# Shaping a minibinder against a protein-tyrosine-phosphatase

A tryptophan, its broad ring carried on a loop just after two glycines, marks this site on a protein-tyrosine-phosphatase from the Terrabacteria group. All structures and binding changes described here are computed predictions, not observations.

Target sequence: MSAPTPITVLFVCMGNICRSPMAEAVFRHLVQEAGLADRIVIDSAGTGGWHAGEPPHRGTLAVLQRHGISADGQVARQITKADFANFTYIVAMDADNLRDLRMHDPRGCRTRLLLDYAPTTRTREVPDPYYSGGFDEVYALVTAGCQGLLAEIRREHGF

Starting minibinder, 71 residues: SQEQIEDIEWEIGMIEMLTSFLIRFTKKYLKAVRAGDEKLAKVFKQLVKWVIKQLKKHTKELIKLIKEYLQ

In silico complex, binder last:
């Protein structure tokens, strides 16, 4: 018998430099602390490709560093056809991201909002900090969503 | 073939998404121009140009795929 198929999680925002790389880094950190790093594959991508090749935004890196979380090796990229075949959990940051993703997944079977996994938050969307800032608020929302996502994955897959 | 259908469907989804970007970024560009925000207008101008280029590419690919499929 081969090793169990890993659980695959893709975080998606528009540019893949602020919110989705933050979510990737935070979720990777939580998965590592839970001892599940060899069971869960994590990545991020953008609906748009104009930042492809860039590192995460300085504001994202700064907030992650203050919390002791690594974003090493993260580079922006656009989502591909292969991502919809390869990722079971495709997680959007806001309603615009979700709408864009559902143009490739019109039945909505594979895509959900991050904050759907944190139903007690007052907002359903992670705001875009690119123009107005607010990276600390984004970090708090992202962390809440990632905690709920990990709890759902553990419940669904028996971890 | 099923692969041809999937490729056509992917290109349709890309065109729908790129059209949505074109509309949203053009609106933001015009809003920035009216506000006199030259830095922001330049950002959305570059994004609009990028989207137009991608839309031309994917439209050409979709047309090619449809022609092949209808043969």
């Amino acid at each position: 018998m081969s090793a169990p198929t890993p659980i695959t999680v893709l975080f998606v925002c528009m540019g893949n430099i602020c919110r989705s790389p933050m979510a990737e880094a935070v979720f990777r950190h939580l998965v590592q602390e839970a001892g599940l790093a060899d069971r869960i594959v994590i990545d991020s991508a953008g609906t748009g490709g104009w930042h492809a090749g860039e590192p995460p935004h300085r504001g994202t890196l700064a907030v992650l560093q203050r919390h002791g979380i690594s974003a090493d090796g993260q580079v922006a990229r656009q989502i591909t056809k292969a991502d919809f075949a390869n990722f079971t959990y495709i997680v959007a940051m806001d309603a615009d991201n979700l709408r864009d993703l559902r143009m490739h997944d019109p039945r909505g079977c594979r895509t959900r909002l991050l904050l759907d996994y944190a139903p007690t938050t007052r907002t359903r969307e992670v705001p875009d900090p690119y123009y107005s800032g607010g990276f600390d608020e984004v970090y708090a929302l992202v962390t809440a969503g990632c905690q709920g996502l990990l709890a759902e994955i553990r419940r669904e897959h028996g971890f | 073939s099923q692969e041809q259908i999937e490729d056509i469907e992917w290109e349709i989804g890309m065109i729908e998404m790129l059209t949505s970007f074109l509309i949203r970024f053009t609106k933001k560009y015009l809003k920035a121009v009216r506000a006199g925000d030259e830095k922001l207008a330049k950002v959305f101008k570059q994004l609009v140009k990028w989207v137009i280029k991608q839309l031309k590419k994917h439209t050409k690919e979709l047309i090619k795929l449809i022609k092949e499929y209808l043969q």

That tryptophan is the target's Trp50, and the binder approaches the site with its first two helices. Both proteins have a Trp50 and a Met14, so watch which is meant. Each candidate changes the parent, the best binder so far.

## 1. E16L and T19I

Does the E16L/T19I candidate gain or lose affinity? It gains predicted affinity and becomes the parent. On the binder's first helix, Leu16 rests against target Met103 as Glu16 did, and a nonpolar side chain plausibly suits methionine better. Position 19 makes no lasting contact before or after. Either change could be responsible.

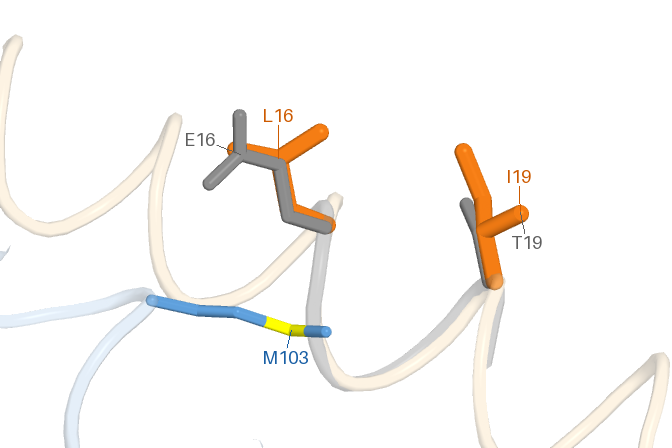
E16L and T19I with target Met103, showing old side chains in gray, new ones in orange and the target in blue. Each close-up shows one of several predicted models, with close polar atoms joined by dashes; the text follows the consensus of the predictions, so the two can differ.

## 2. E3K and M14Q

If we introduce E3K and M14Q, should the binder improve? No, expect a decline, so the parent stays. Binder Glu3 only grazes target Lys81, whereas Lys3 brings a like charge close. Binder Gln14 keeps methionine's contact with target His104 and adds a hydrogen bond. Repulsion or lost nonpolar surface may outweigh that bond.

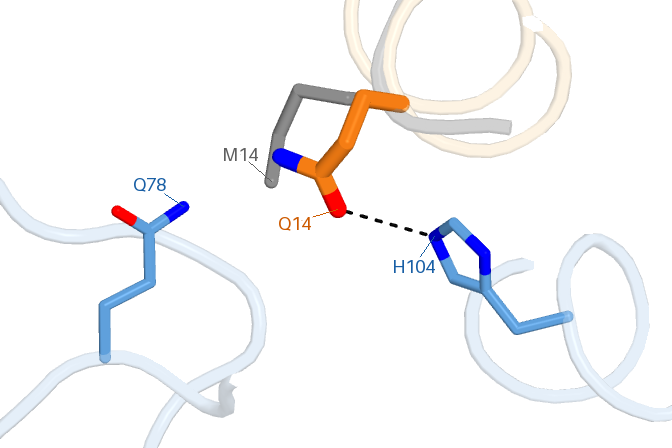
M14Q with target Gln78 and His104.

## 3. E3Y and F21L

Is there any binding penalty from E3Y and F21L? Yes, a large predicted penalty, and both are dropped. Binder Phe21 lies against target Met14, Thr47, Gly48 and Trp50, while the smaller leucine merely brushes target Met14 and Asp100. Since binder position 3 has little contact to lose, the lost packing is the likelier cause.

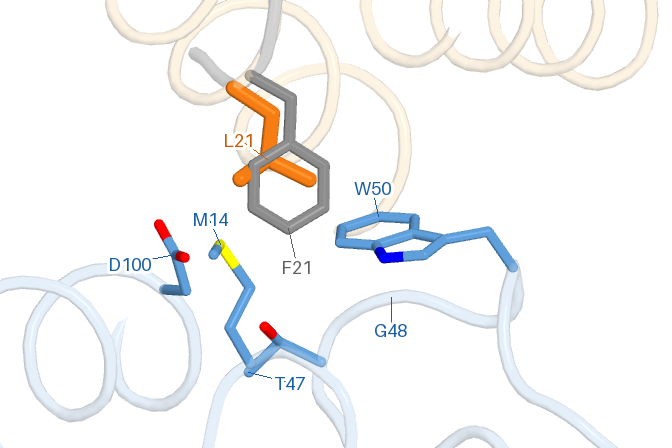
F21L with target Met14, Thr47, Gly48, Trp50 and Asp100.

## 4. S20R and F25V

Can S20R and F25V be regarded as beneficial? No, they are predicted to be highly detrimental and are discarded. In the parent, Ser20 meets target Met103, and Phe25 covers target Met14 and Trp50. The candidate cannot be placed reliably on the target, so crowding by arginine and a gap left by valine are only guesses.

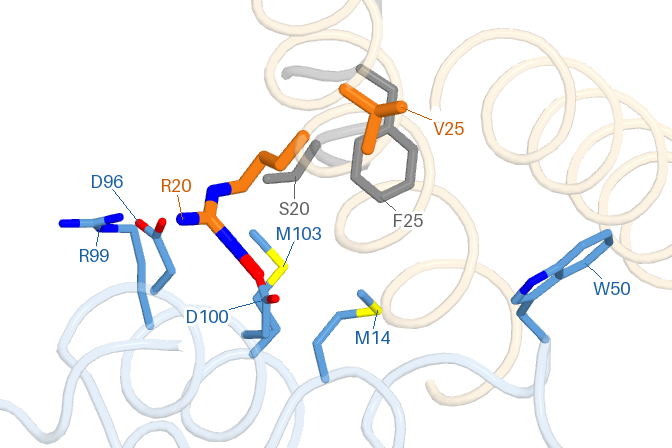
S20R and F25V with target residues including Met14, Trp50, Arg99 and Met103.

## 5. W10F and F21K

What do W10F and F21K do to the strength of the complex? They weaken it greatly in the prediction, leaving no trustworthy binding arrangement. The parent stays. Its Trp10 spans target Thr80, Lys81, Phe84 and His104, which a smaller ring may cover poorly. Binder Lys21 would also put a charge where an aromatic ring was packed. Either could do the damage.

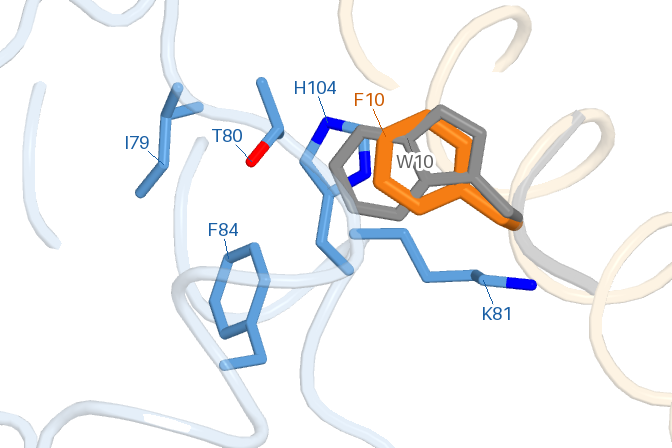
W10F with target Ile79, Thr80, Lys81, Phe84 and His104.

## 6. E3W

With E3W, would the complex be more or less stable? It is predicted to be about equally stable, so the parent keeps Glu3. Glutamate and tryptophan both just skim target Lys81, suggesting that this end of the first helix is too peripheral for a large ring to help.

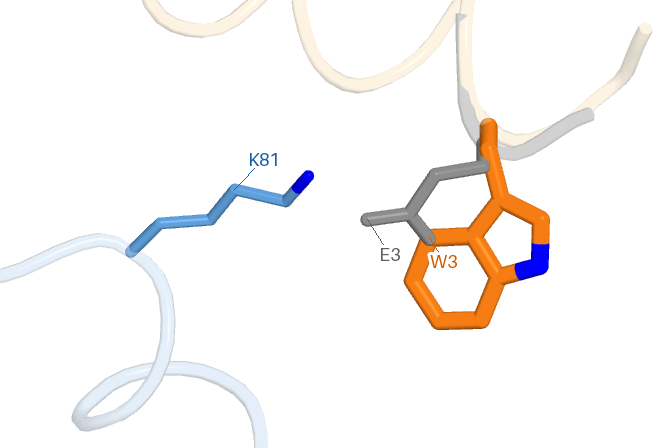
E3W with target Lys81.

## 7. G13T and Q54D

Does the G13T/Q54D candidate gain or lose affinity? It gains computed affinity, and both changes carry forward. Binder Thr13 settles against target Met103 and His104, which glycine scarcely reaches. On the second helix, binder Gln54 has no stable partner, but Asp54 hydrogen-bonds to the target's Gly49 backbone and Gln78 and leans on its Trp50.

Elsewhere the fit shifts: binder Trp10 picks up target Ile79, for instance, while binder Leu16 loosens from target Met103. Both new side chains plausibly help, but this candidate cannot separate them.

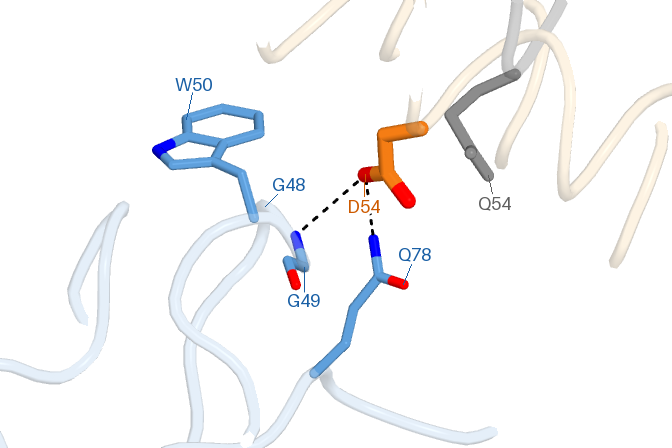
Q54D with target Gly48, Gly49, Trp50 and Gln78.

## 8. L16Y

If we introduce L16Y, should the binder improve? No, expect no meaningful difference, and leucine stays. Binder Leu16 now hardly reaches target Met103, and tyrosine finds no lasting partner, so there seems to be little at stake here.

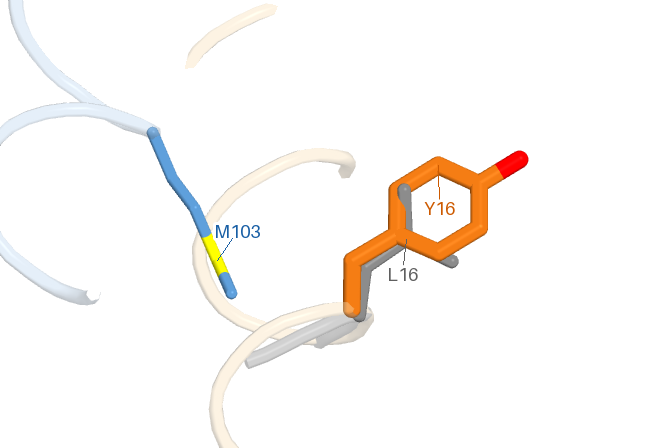
L16Y with target Met103.

## 9. E6D and V43L

Is there any binding penalty from E6D and V43L? None is predicted, and no bonus either, so the parent stands. Binder Asp6 sits more snugly against target Lys81 than glutamate did, with no evident net reward. At binder position 43, valine and leucine both meet target Tyr131, which may accept either nonpolar shape.

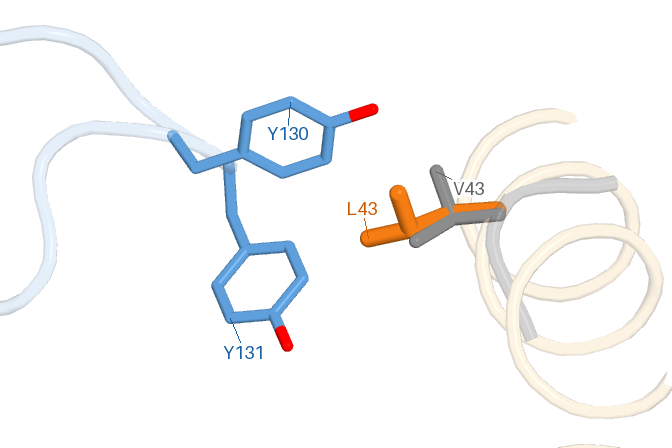
V43L with target Tyr130 and Tyr131.

## 10. L16A and D54S

Can L16A and D54S be regarded as beneficial? No, they are modelled as detrimental, and neither is kept. Binder position 16 remains marginal to target Met103. Binder Ser54, however, gives up aspartate's hold on target Gly49, Trp50 and Gln78. That loss is the likelier explanation, although other contacts also rearrange.

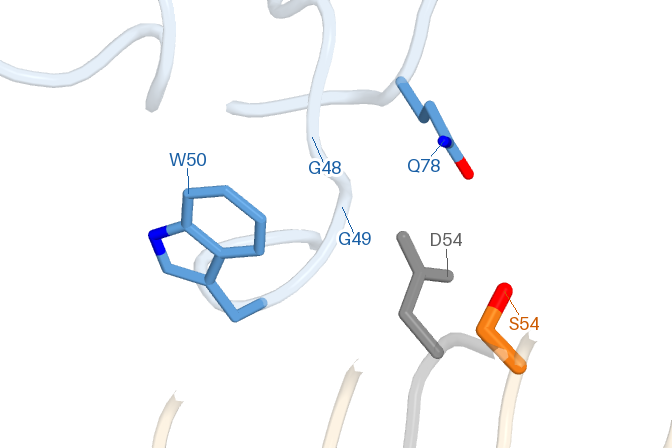
D54S with target Gly48, Gly49, Trp50 and Gln78.

## 11. L40V and D54E

What do L40V and D54E do to the strength of the complex? They are predicted to weaken it and are set aside. The shorter binder Val40 loses leucine's contact with target Tyr131. Binder Glu54 retains aspartate's charge but none of its contacts, suggesting that length matters for those hydrogen bonds. Both losses may contribute.

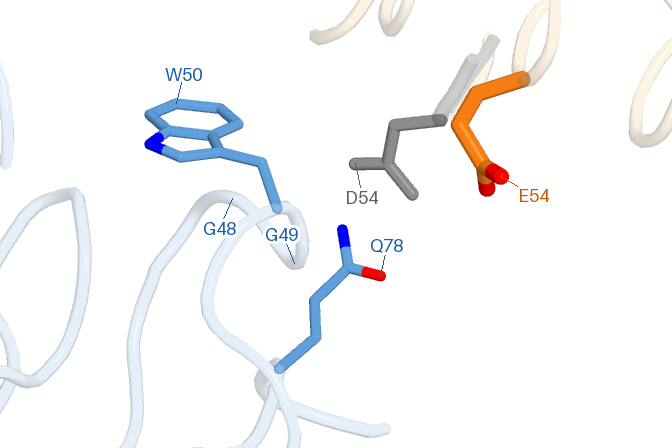
D54E with target Gly48, Gly49, Trp50 and Gln78.

## 12. W10P and D54E

With W10P and D54E, would the complex be more or less stable? Far less stable, by prediction, so the parent remains. No dependable bound structure emerges. Proline removes the ring that covers the patch around target Phe84 and may distort the binder's first helix, probably compounding the loss of binder Asp54.

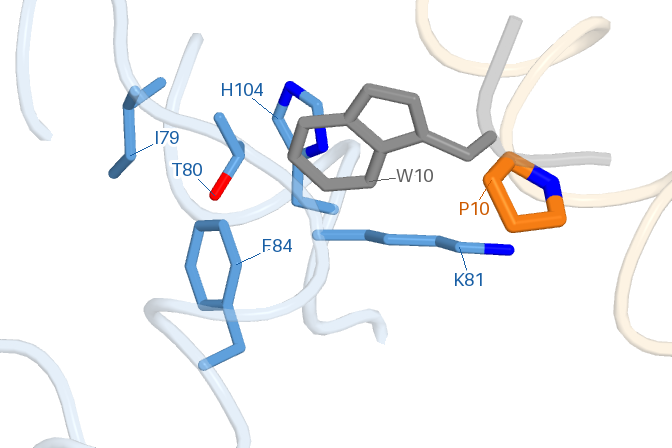
W10P with target Ile79, Thr80, Lys81, Phe84 and His104.

## 13. H58D

Does the H58D candidate gain or lose affinity? It loses predicted affinity, and histidine is retained. Binder His58 hydrogen-bonds to target Gln78, while aspartate does not. Binder Asp54, a helical turn away, also lets go of target Gly49, Trp50 and Gln78. Repulsion between the neighbouring aspartates may unsettle the whole polar patch.

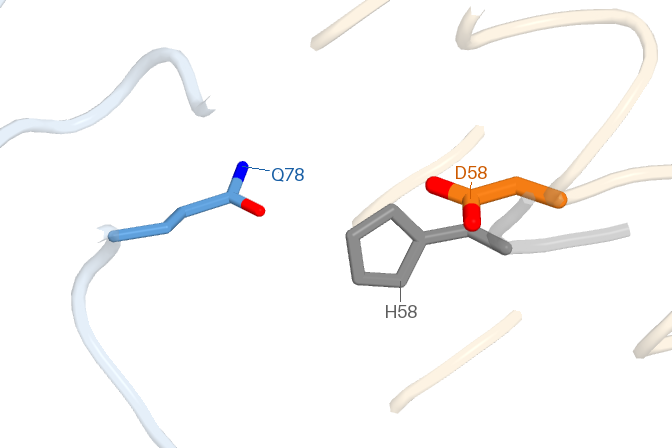
H58D with target Gln78.

## 14. F21M

If we introduce F21M, should the binder improve? Yes, improvement is expected, and this candidate becomes the parent. Binder Phe21 has been touching target Trp50 and Asp100. Methionine keeps the tryptophan contact and trades the aspartate for target Thr47. Its flexible, unbranched chain may follow the loop's surface better than a rigid ring.

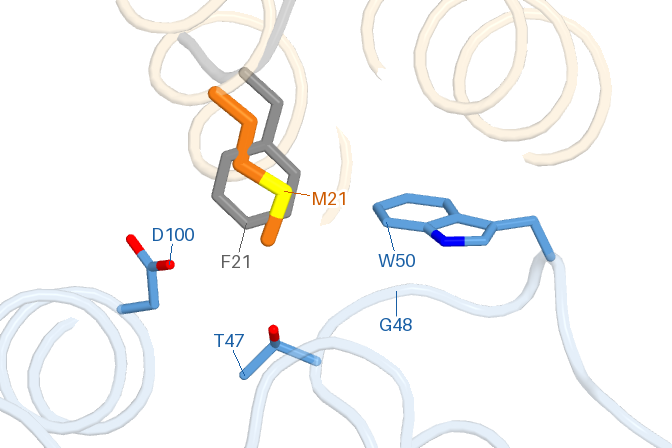
F21M with target Thr47, Gly48, Trp50 and Asp100.

## 15. D54S

Is there any binding penalty from D54S alone? Yes, a predicted penalty, so aspartate stays. Serine again loses the hydrogen bonds to target Gly49 and Gln78 and the contact with target Trp50. Gains elsewhere, including a salt bridge from binder Lys28 to target Asp96, do not compensate. This isolates aspartate's value, which probably lies in its carboxylate's reach.

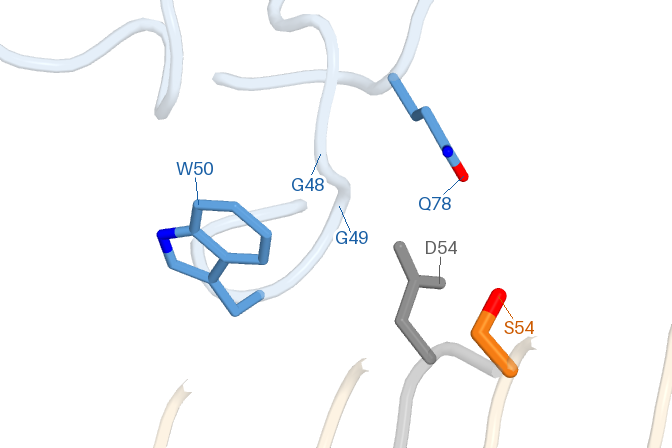
D54S with target Gly48, Gly49, Trp50 and Gln78.

## 16. S20E and D54H

Can S20E and D54H be regarded as beneficial? No, they are computed to be strongly detrimental, and both are dropped. Binder Ser20 grazes target Arg99, whereas Glu20 lies against target Met103, perhaps a poor partner for a charge. Binder His54 keeps none of aspartate's contacts with the loops. How the large decline divides between them is unresolved.

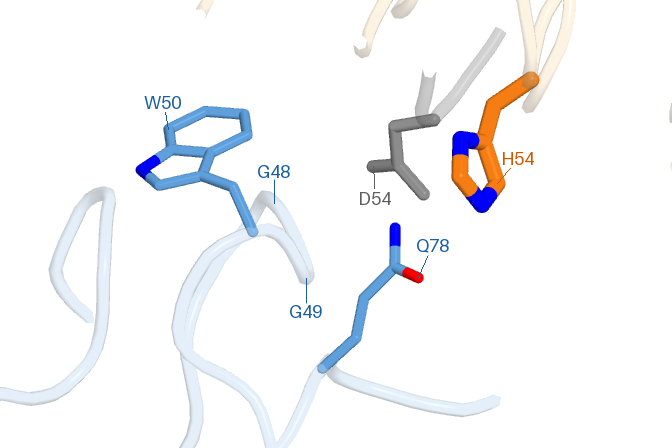
D54H with target Gly48, Gly49, Trp50 and Gln78.

## 17. M21L and L47A

What do M21L and L47A do to the strength of the complex? They weaken the modelled complex, so the parent holds. Binder Leu21 loses target Thr47 and only skims target Trp50 and Asp100, possibly because its branched chain lacks reach. On the second helix, binder Ala47 gives up leucine's packing against target Met14 and Tyr131. Either gap could matter.

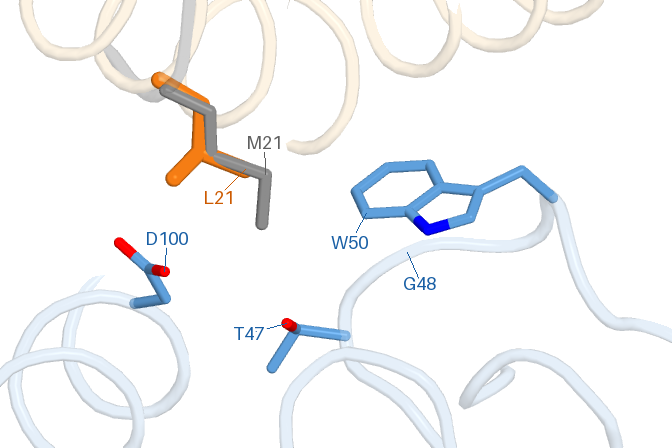
M21L with target Thr47, Gly48, Trp50 and Asp100.

## 18. M14K and V51R

With M14K and V51R, would the complex be more or less stable? It is predicted to be much less stable, and neither is adopted. In the parent, Met14 nestles against target Gln78, Ile79 and His104, and Val51 against target Trp50. Long, charged side chains may fit these packed positions badly, but the candidate's placement is too uncertain to show why it declines.

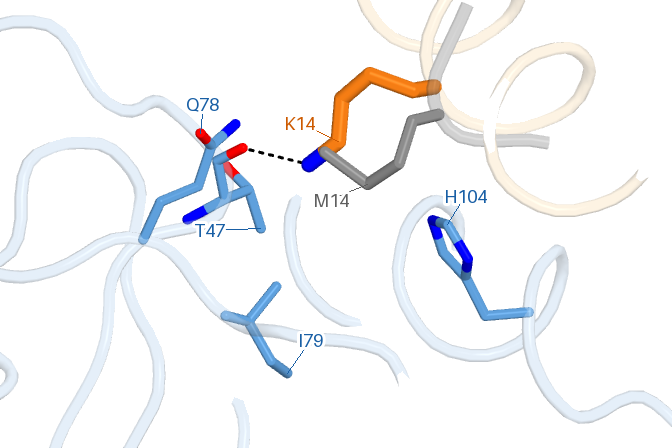
M14K with target Thr47, Gln78, Ile79 and His104.

## The resulting design

The best design is candidate 14, which carries G13T, E16L, T19I, F21M and Q54D. It is predicted to bind far better than the start, with a confidently modelled interface.

Final sequence: SQEQIEDIEWEITMILMLISMLIRFTKKYLKAVRAGDEKLAKVFKQLVKWVIKDLKKHTKELIKLIKEYLQ

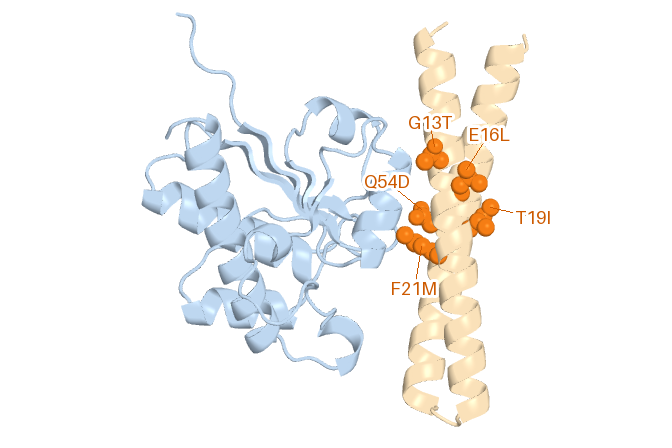
The final complex, with the target pale blue, the binder pale orange and side chains that differ from the start as orange spheres.

## What this target wants

On the binder's first helix, the predictions favor broad, mostly nonpolar packing. Trp10 covers the patch around target Phe84, while binder Thr13, Met14 and Met17 gather around target Met103 and His104. At binder position 21, methionine outperforms phenylalanine beside target Trp50. Binder Asp7 forms a salt bridge with target Lys81, and binder Arg24 with target Asp96 and Asp100, though no change tests them.

On the second helix, they favor precise polar partners: binder Asp54 for the target's Gly49 backbone and Gln78, and binder His58 for that same glutamine. Single changes support both. Evidence for keeping the binder's nonpolar Trp10, Met14, Phe25, Leu47 and Val51 comes from paired changes and is less direct.

The predictions argue against shrinking or charging those packed side chains, placing leucine at binder position 21 or proline in the first helix, replacing Asp54, or setting like charges close together. Extra aromatic bulk at the binder's peripheral positions 3 and 16 brings no expected gain.